Scientist: The target is a bacterial winged helix-turn-helix transcriptional regulator: MSAVDLTFAALGDPTRLAIVKLLANGPLRPSEIADALDQSRPLTSRHLRVLRKAGLVQDQVQSEDARQRVYELRQEPFSDIHEFLAEVEAFWNDQLLAFKAHAEASKRSGRSIAEKRAKKRDGKR

The starting design is a 69-residue minibinder: MSIATEVEILTTTFEILYPDYSPEELKIYAKYIDGLLKLQASGSEENKRYYEETQREFEEAERRRAERQ

Predicted complex (target, then binder):
Amino acid sequence: MSAVDLTFAALGDPTRLAIVKLLANGPLRPSEIADALDQSRPLTSRHLRVLRKAGLVQDQVQSEDARQRVYELRQEPFSDIHEFLAEVEAFWNDQLLAFKAHAEASKRSGRSIAEKRAKKRDGKR
Amino acid sequence: MSIATEVEILTTTFEILYPDYSPEELKIYAKYIDGLLKLQASGSEENKRYYEETQREFEEAERRRAERQ
Repeated sequence: MSAVDLTFAALGDPTRLAIVKLLANGPLRPSEIADALDQSRPLTSRHLRVLRKAGLVQDQVQSEDARQRVYELRQEPFSDIHEFLAEVEAFWNDQLLAFKAHAEASKRSGRSIAEKRAKKRDGKR
Repeated sequence: MSIATEVEILTTTFEILYPDYSPEELKIYAKYIDGLLKLQASGSEENKRYYEETQREFEEAERRRAERQ
């Protein structure tokens, strides 16, 4: 199972997606997350544990309040997803562009192809 | 049990990566990518139609964005 597959599996839960959306705006305490989602603290902590085990979030203790945990997103898994999707898009665009250019040339351009062939022949000028 | 769709996951990913894009634009882009992934998995007629629809919406969104600049 690839890292991308593990990330998609972890984000397949709507509550975990909502947590990730909240954390996109900056680090939050579990109580702040629970309050924002109108969810219980134990349920929120369980989802954060799953996200942390999947590598999508990390926790840190604020130095001014050493007993409080703050959770924040890790950017790497999302950048890894983007790179994977960019490769998929590039592959399909390359195949689709080649197919599309051939279909358009056949459809549009008995004339355009003829113009290119005429230029090659007309090279004796 | 509710399951988040691939489009919802992709939209959230793009919101994290591209905060300057509108949520509506990012959903359209996410649907386009979902269409590519589905077509890659299966060339069914349903997946071809879905890809073609999402590609048109994506191209329209790109045109509107270019006009705003």

How does it sit?

Colleague: Its first helix lays Ile9, Thr13, Ile16 and Leu17 along a largely nonpolar target surface that includes Phe8, Leu11 and Phe78. Its second helix meets target Leu85, Glu89 and Trp92, and its third reaches target Leu96. All structures and binding effects here are computed predictions, not measurements. Each step alters the best design so far, the template.

Scientist: The first step swaps E8Y and I9F. Binder Glu8 grazes target Leu17, while Ile9 nestles among target Phe8, Leu11 and Leu17. What happens?

Colleague: The variant ranks lower and cannot be placed reliably. Phenylalanine may be too bulky for the space isoleucine fills, though either swap could be responsible.

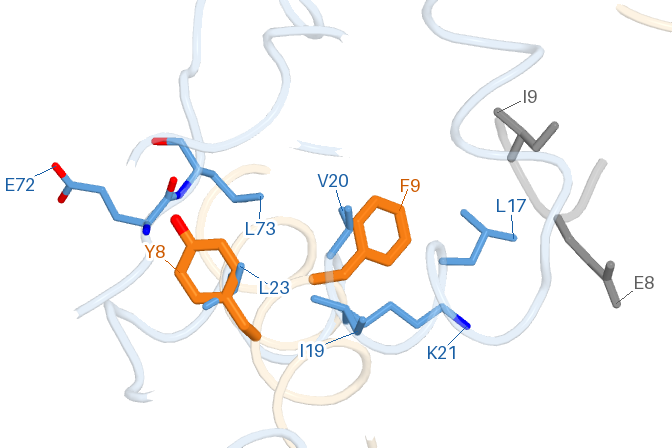
I9F and E8Y overlaid on the earlier pose, with old side chains gray, new ones orange, and target residues, including Leu17, Val20 and Lys21, blue. These views use one predicted model apiece and draw its polar contacts as dashes; the discussion ignores those that don't recur across predictions.

Scientist: What about L10I and L37M? Both binder leucines touch target Leu85, and Leu37 also meets target Val88.

Colleague: The pair is predicted to be harmless, but brings no gain and is not kept. The binder shifts, with Ile10 adding target Phe8 and Met37 adding target Phe84. Both remain nonpolar, which probably suits this greasy surface about equally well.

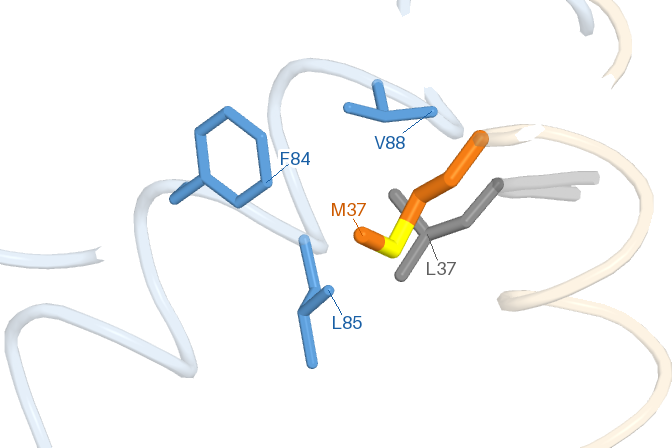
L37M beside target Phe84, Leu85 and Val88.

Scientist: Take I3Y with Y18G. Binder Ile3 skims target Gly12 and Pro14, and Tyr18 leans on target His82 and hydrogen-bonds to it.

Colleague: The predicted effect is negative, and the binding arrangement is uncertain. Glycine offers neither ring nor hydroxyl and loosens a loop, a plausible cost that cannot be separated from that of I3Y.

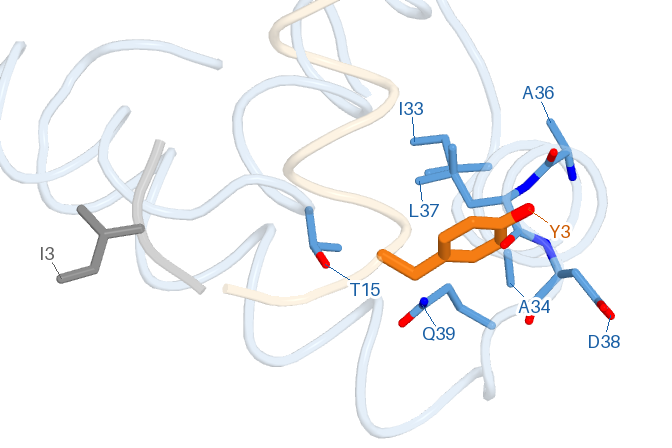
I3Y overlaid on the earlier pose, near target Thr15, Leu37 and Asp38.

Scientist: And T12R with Y51L? Binder Thr12 lies against target Leu17 and Lys21, and Tyr51 against target Leu96.

Colleague: This is expected to be a weaker binder, with no trustworthy structure to inspect. Arginine might be repelled by target Lys21, or leucine might cover target Leu96 less well than a ring.

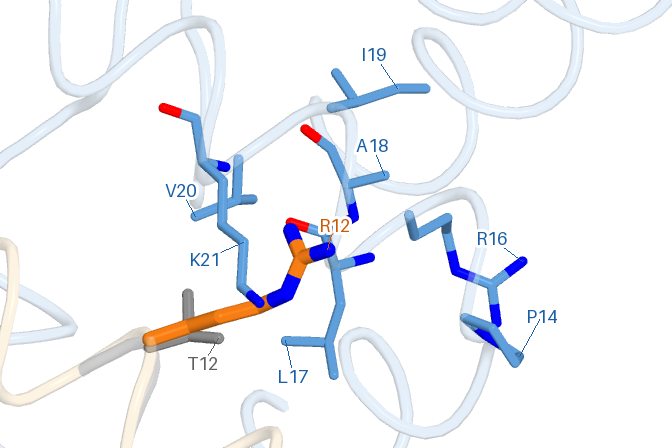
T12R overlaid on the earlier pose, near target Leu17 and Lys21.

Scientist: This step combines I16F and L37M. Binder Ile16 contacts target Leu73 and Phe78, and Leu37 contacts target Leu85 and Val88.

Colleague: It ranks lower and has no dependable pose. Since L37M is tolerated alongside L10I, suspicion falls on I16F, whose ring may crowd the site.

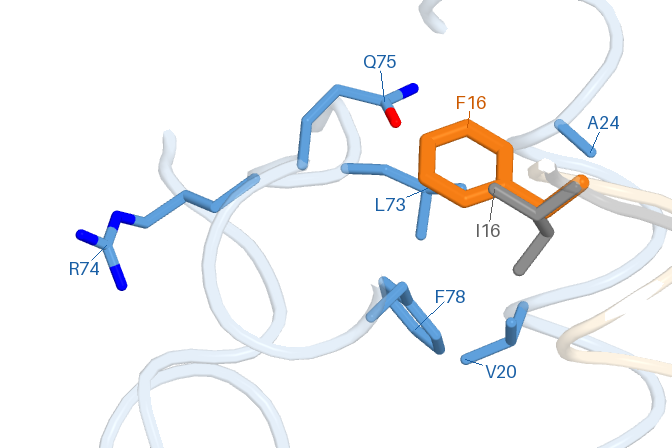
I16F overlaid on the earlier pose, among target Ala24, Leu73 and Phe78.

Scientist: How about I3F, I9N and L37E? Binder Ile3 is peripheral, Ile9 meets target Phe8, Leu11 and Leu17, and Leu37 covers target Leu85 and Val88.

Colleague: Together they are predicted to be harmful. The new contacts are unclear, but putting polar or charged groups against nonpolar patches probably strips away their water without compensation.

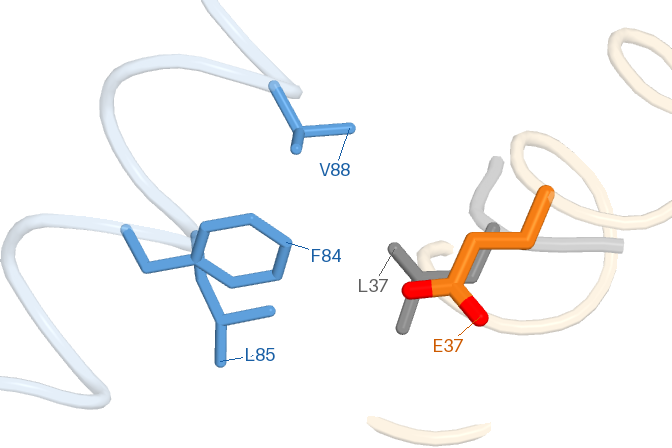
L37E overlaid on the earlier pose, beside target Phe84, Leu85 and Val88.

Scientist: What of S2W and I3V? Binder Ser2 and Ile3 both brush target Pro14, and Ile3 also grazes target Gly12.

Colleague: The rank is essentially unchanged, so the template stays. These edge positions may matter little, although the variant's placement is doubtful.

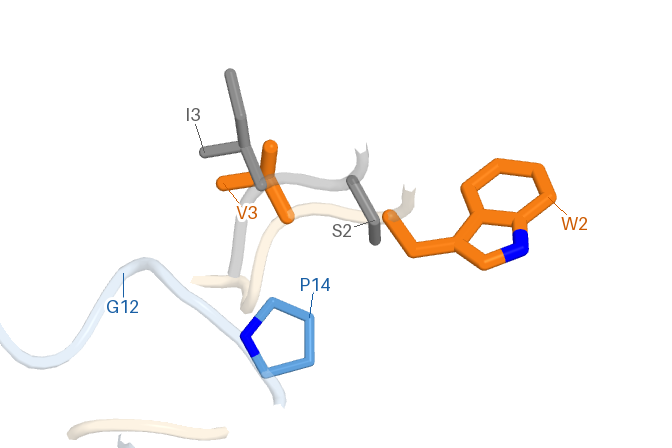
I3V and S2W near target Gly12 and Pro14.

Scientist: Consider T12R, T13E and L36Y. Binder Thr12 touches target Leu17 and Lys21, Thr13 touches target Phe78 and Ile81, and Leu36 touches target Glu89 and Trp92.

Colleague: The predicted effect is negative, and no convincing pose emerges. Glutamate seems a poor match for Thr13's nonpolar neighbours, but T12R now appears in two setbacks, and L36Y could contribute too.

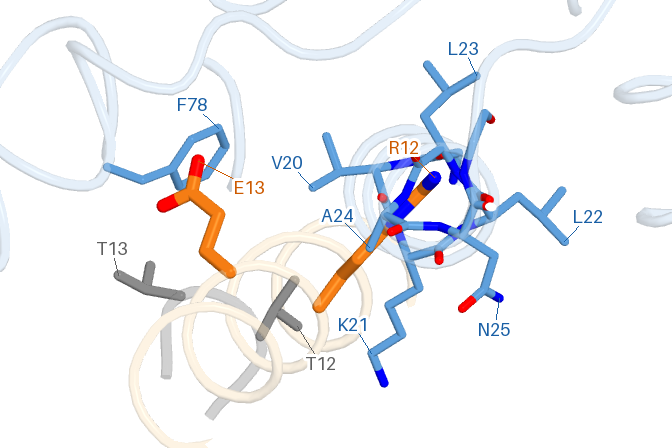
T13E and T12R overlaid on the earlier pose, near target Val20, Lys21 and Phe78.

Scientist: Next come M1P and E6K. Neither Met1 nor Glu6 of the binder has a lasting contact with the target.

Colleague: This is expected to be a much stronger binder, and it becomes the template. Pro1 and Lys6 both settle against target Phe8, plausibly because proline's ring and lysine's hydrocarbon stem suit an aromatic surface. The pose shifts: binder Ala4 loses its backbone hydrogen bond to target Gly12, Phe14 moves from target Leu85 to His82, and Glu8 and Leu36 gain contact with target Leu17 and Leu85, respectively. Neither swap can be credited alone.

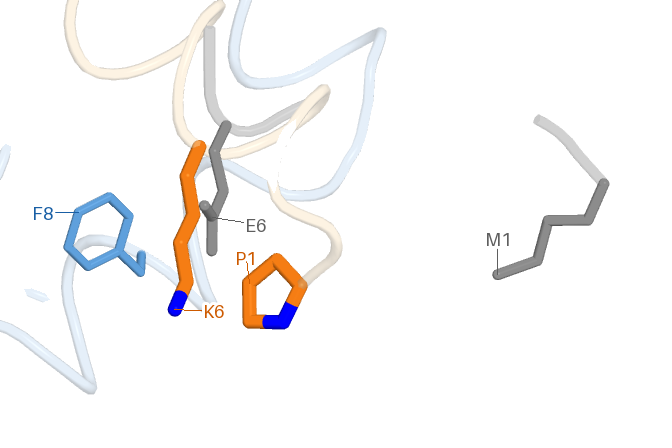
E6K and M1P beside target Phe8.

Scientist: On that template, what do Y32W, Q40R and E59A do? Binder Tyr32 hydrogen-bonds to target Glu89, and Gln40 to target Trp92, while Glu59 has no regular partner on the target.

Colleague: The design ranks far lower. Trp32 still touches target Glu89 and Arg40 meets target Val88, but both hydrogen bonds vanish. So do binder Tyr51's hydrogen bond to target Asn93 and binder Glu52's salt bridge to target Lys100. Losing these polar links probably explains much of the drop.

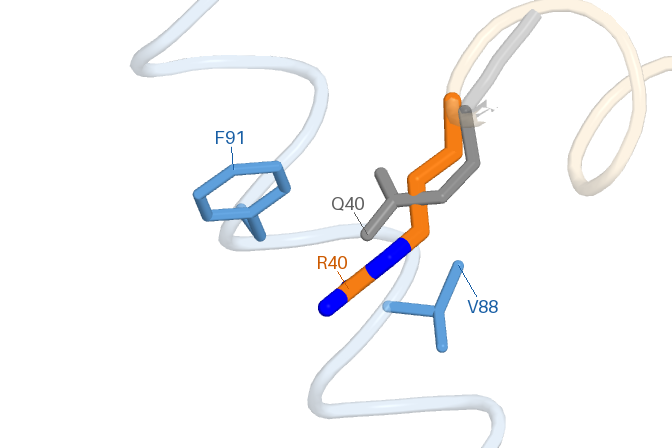
Q40R near target Val88 and Phe91, with the old binder overlaid on the new pose.

Scientist: And Y32N, Q40H and F58I? The first two replace those same partners of target Glu89 and Trp92, while binder Phe58 makes no consistent target contact.

Colleague: They are predicted to be very harmful. His40 keeps the bond to target Trp92 and touches Val88, but Asn32 loses target Glu89, and the salt bridge to target Lys100 goes again. Both steps hint that position 32 needs tyrosine's reach and hydroxyl, though neither isolates it.

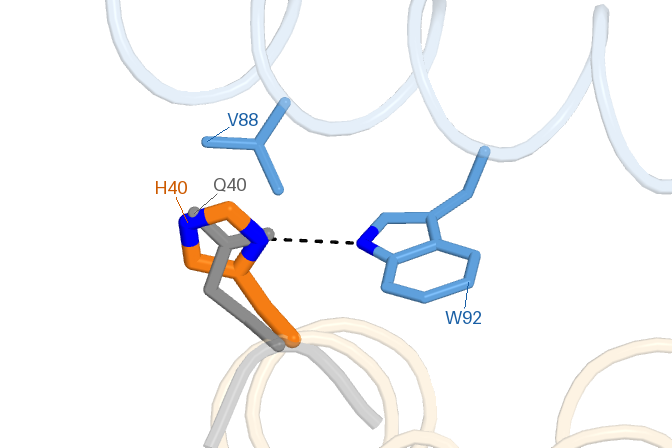
Q40H beside target Val88 and Trp92.

Scientist: What about T13F and G43T? Binder Thr13 rests on target Phe78, and Gly43 sits in a loop without a stable target contact.

Colleague: A much weaker binder is expected, and its position is unresolved. A large ring may not fit where threonine does, or the loop may need glycine's flexibility.

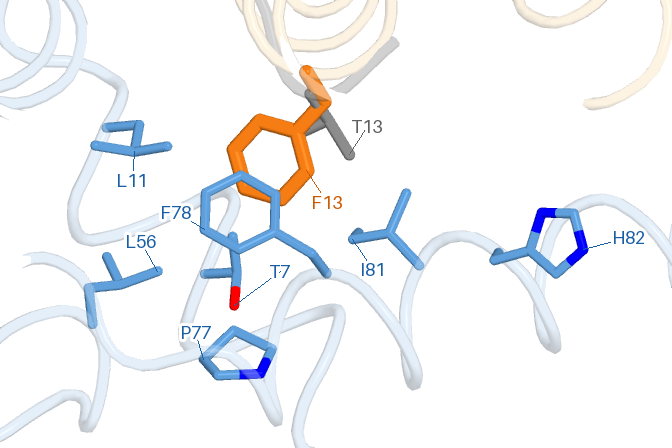
T13F among target Leu11, Phe78 and Ile81.

Scientist: Take E8Y with F58V. Binder Glu8 now touches target Leu17 and forms a salt bridge with target Lys21, while Phe58 lies off the interface.

Colleague: The predicted effect is strongly negative. Tyr8 keeps target Leu17 but cannot form the salt bridge. The binder shifts, separating its Phe14 from target His82 and its Glu52 from target Lys100. The lost charge is a plausible cause, though Phe58 may also support the binder's fold.

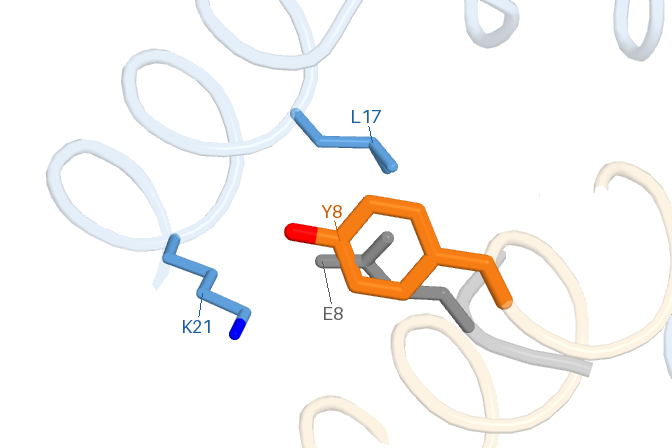
E8Y beside target Leu17 and Lys21.

Scientist: How do K48E, F58N and E59F fare? Of these binder residues, only Lys48 steadily touches the target, at Leu96.

Colleague: The variant ranks far lower. Glu48 loses that contact, and in the shifted pose binder Tyr18 leaves target His82, while the hydrogen bonds to target Trp92 and Asn93 disappear. Lysine's longer stem may matter, but Phe58 is also replaced once more, so the fold could be involved.

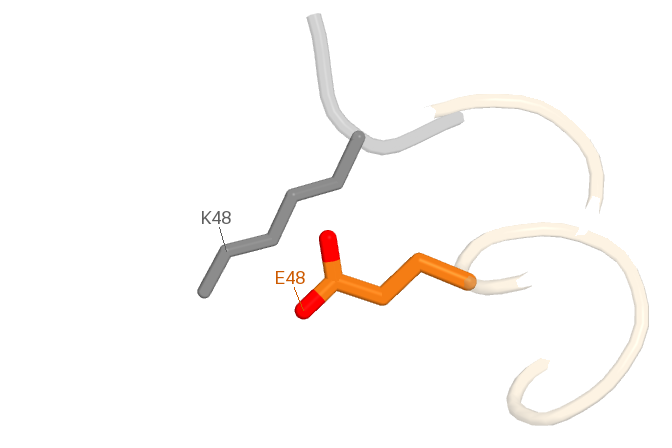
K48E with the old binder overlaid on the new pose and no target residue near enough to draw.

Scientist: Now L10A, Q40N and Y51F. Binder Leu10 touches target Phe8 and Leu85, Gln40 hydrogen-bonds to target Trp92, and Tyr51 bonds to target Asn93 while resting on Leu96.

Colleague: The combination is predicted to be helpful and becomes the template. Ala10 only skims target Leu85. Asn40 keeps the hydrogen bond and fits against target Val88 and Trp92, while Phe51 retains target Leu96 but gives up Asn93. Binder Ile9, Ile16 and Gln55 gain contacts with target Leu17, Ala24 and Glu89, respectively, although binder Ile33 and Leu36 lose some packing. Smaller side chains may let the helices settle better, but no swap is isolated.

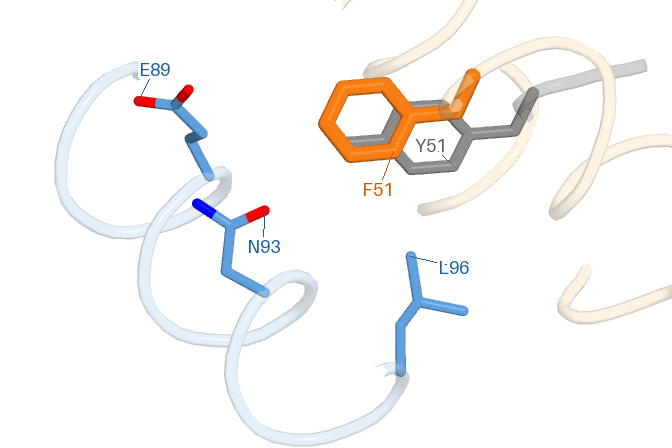
Y51F near target Glu89, Asn93 and Leu96.

Scientist: What about L37I and E45T? Binder Leu37 now just grazes target Leu85, and Glu45 lies against target Phe99.

Colleague: The predicted effect is neutral, so neither is kept. Both new residues lose steady contact with the target, while binder Glu8 gains packing against target Lys21 and Ile33 against target Leu85, perhaps compensating.

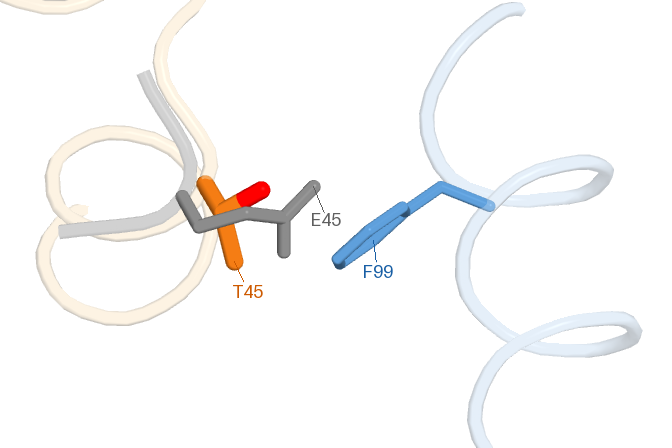
E45T near target Phe99.

Scientist: Which design is best overall?

Colleague: The one carrying M1P, E6K, L10A, Q40N and Y51F, which is expected to be a far stronger binder than the start: PSIATKVEIATTTFEILYPDYSPEELKIYAKYIDGLLKLNASGSEENKRYFEETQREFEEAERRRAERQ

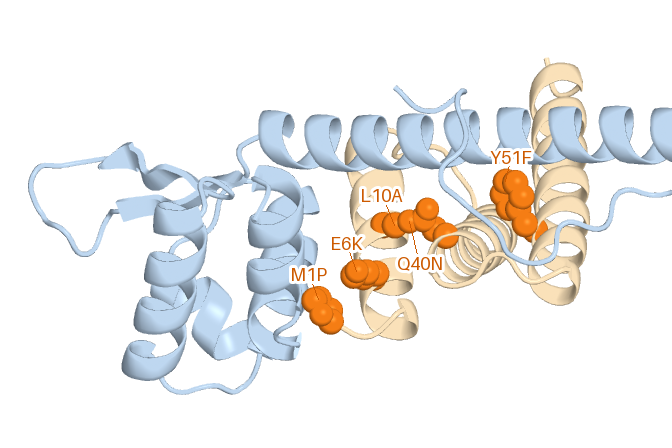
The final complex, with the target pale blue, the binder pale orange, and side chains that differ from the start as orange spheres.

Scientist: So what does this target want from a binder?

Colleague: Since the swaps come in groups, the preferences are inferred. The predictions favor Pro1 and Lys6 together against target Phe8, followed by compact side chains along the nonpolar surface: Ile9 by target Leu11, and Thr13 and Ile16 by target Phe78. They also favor keeping binder Tyr18 by target His82, a small amide at 40 by target Trp92, and Lys48 and an aromatic ring at 51 by target Leu96. The favored polar links join binder Tyr32 to target Glu89, and binder Glu8 and Glu52 to target Lys21 and Lys100.

Binder positions 10 and 37 tolerate some other nonpolar residues. The predictions argue against large rings at 9, 13 and 16, charges at 12, 13 and 37, asparagine at 9, and replacing Glu8, Tyr32 or Phe58, even though Phe58 has no steady contact with the target.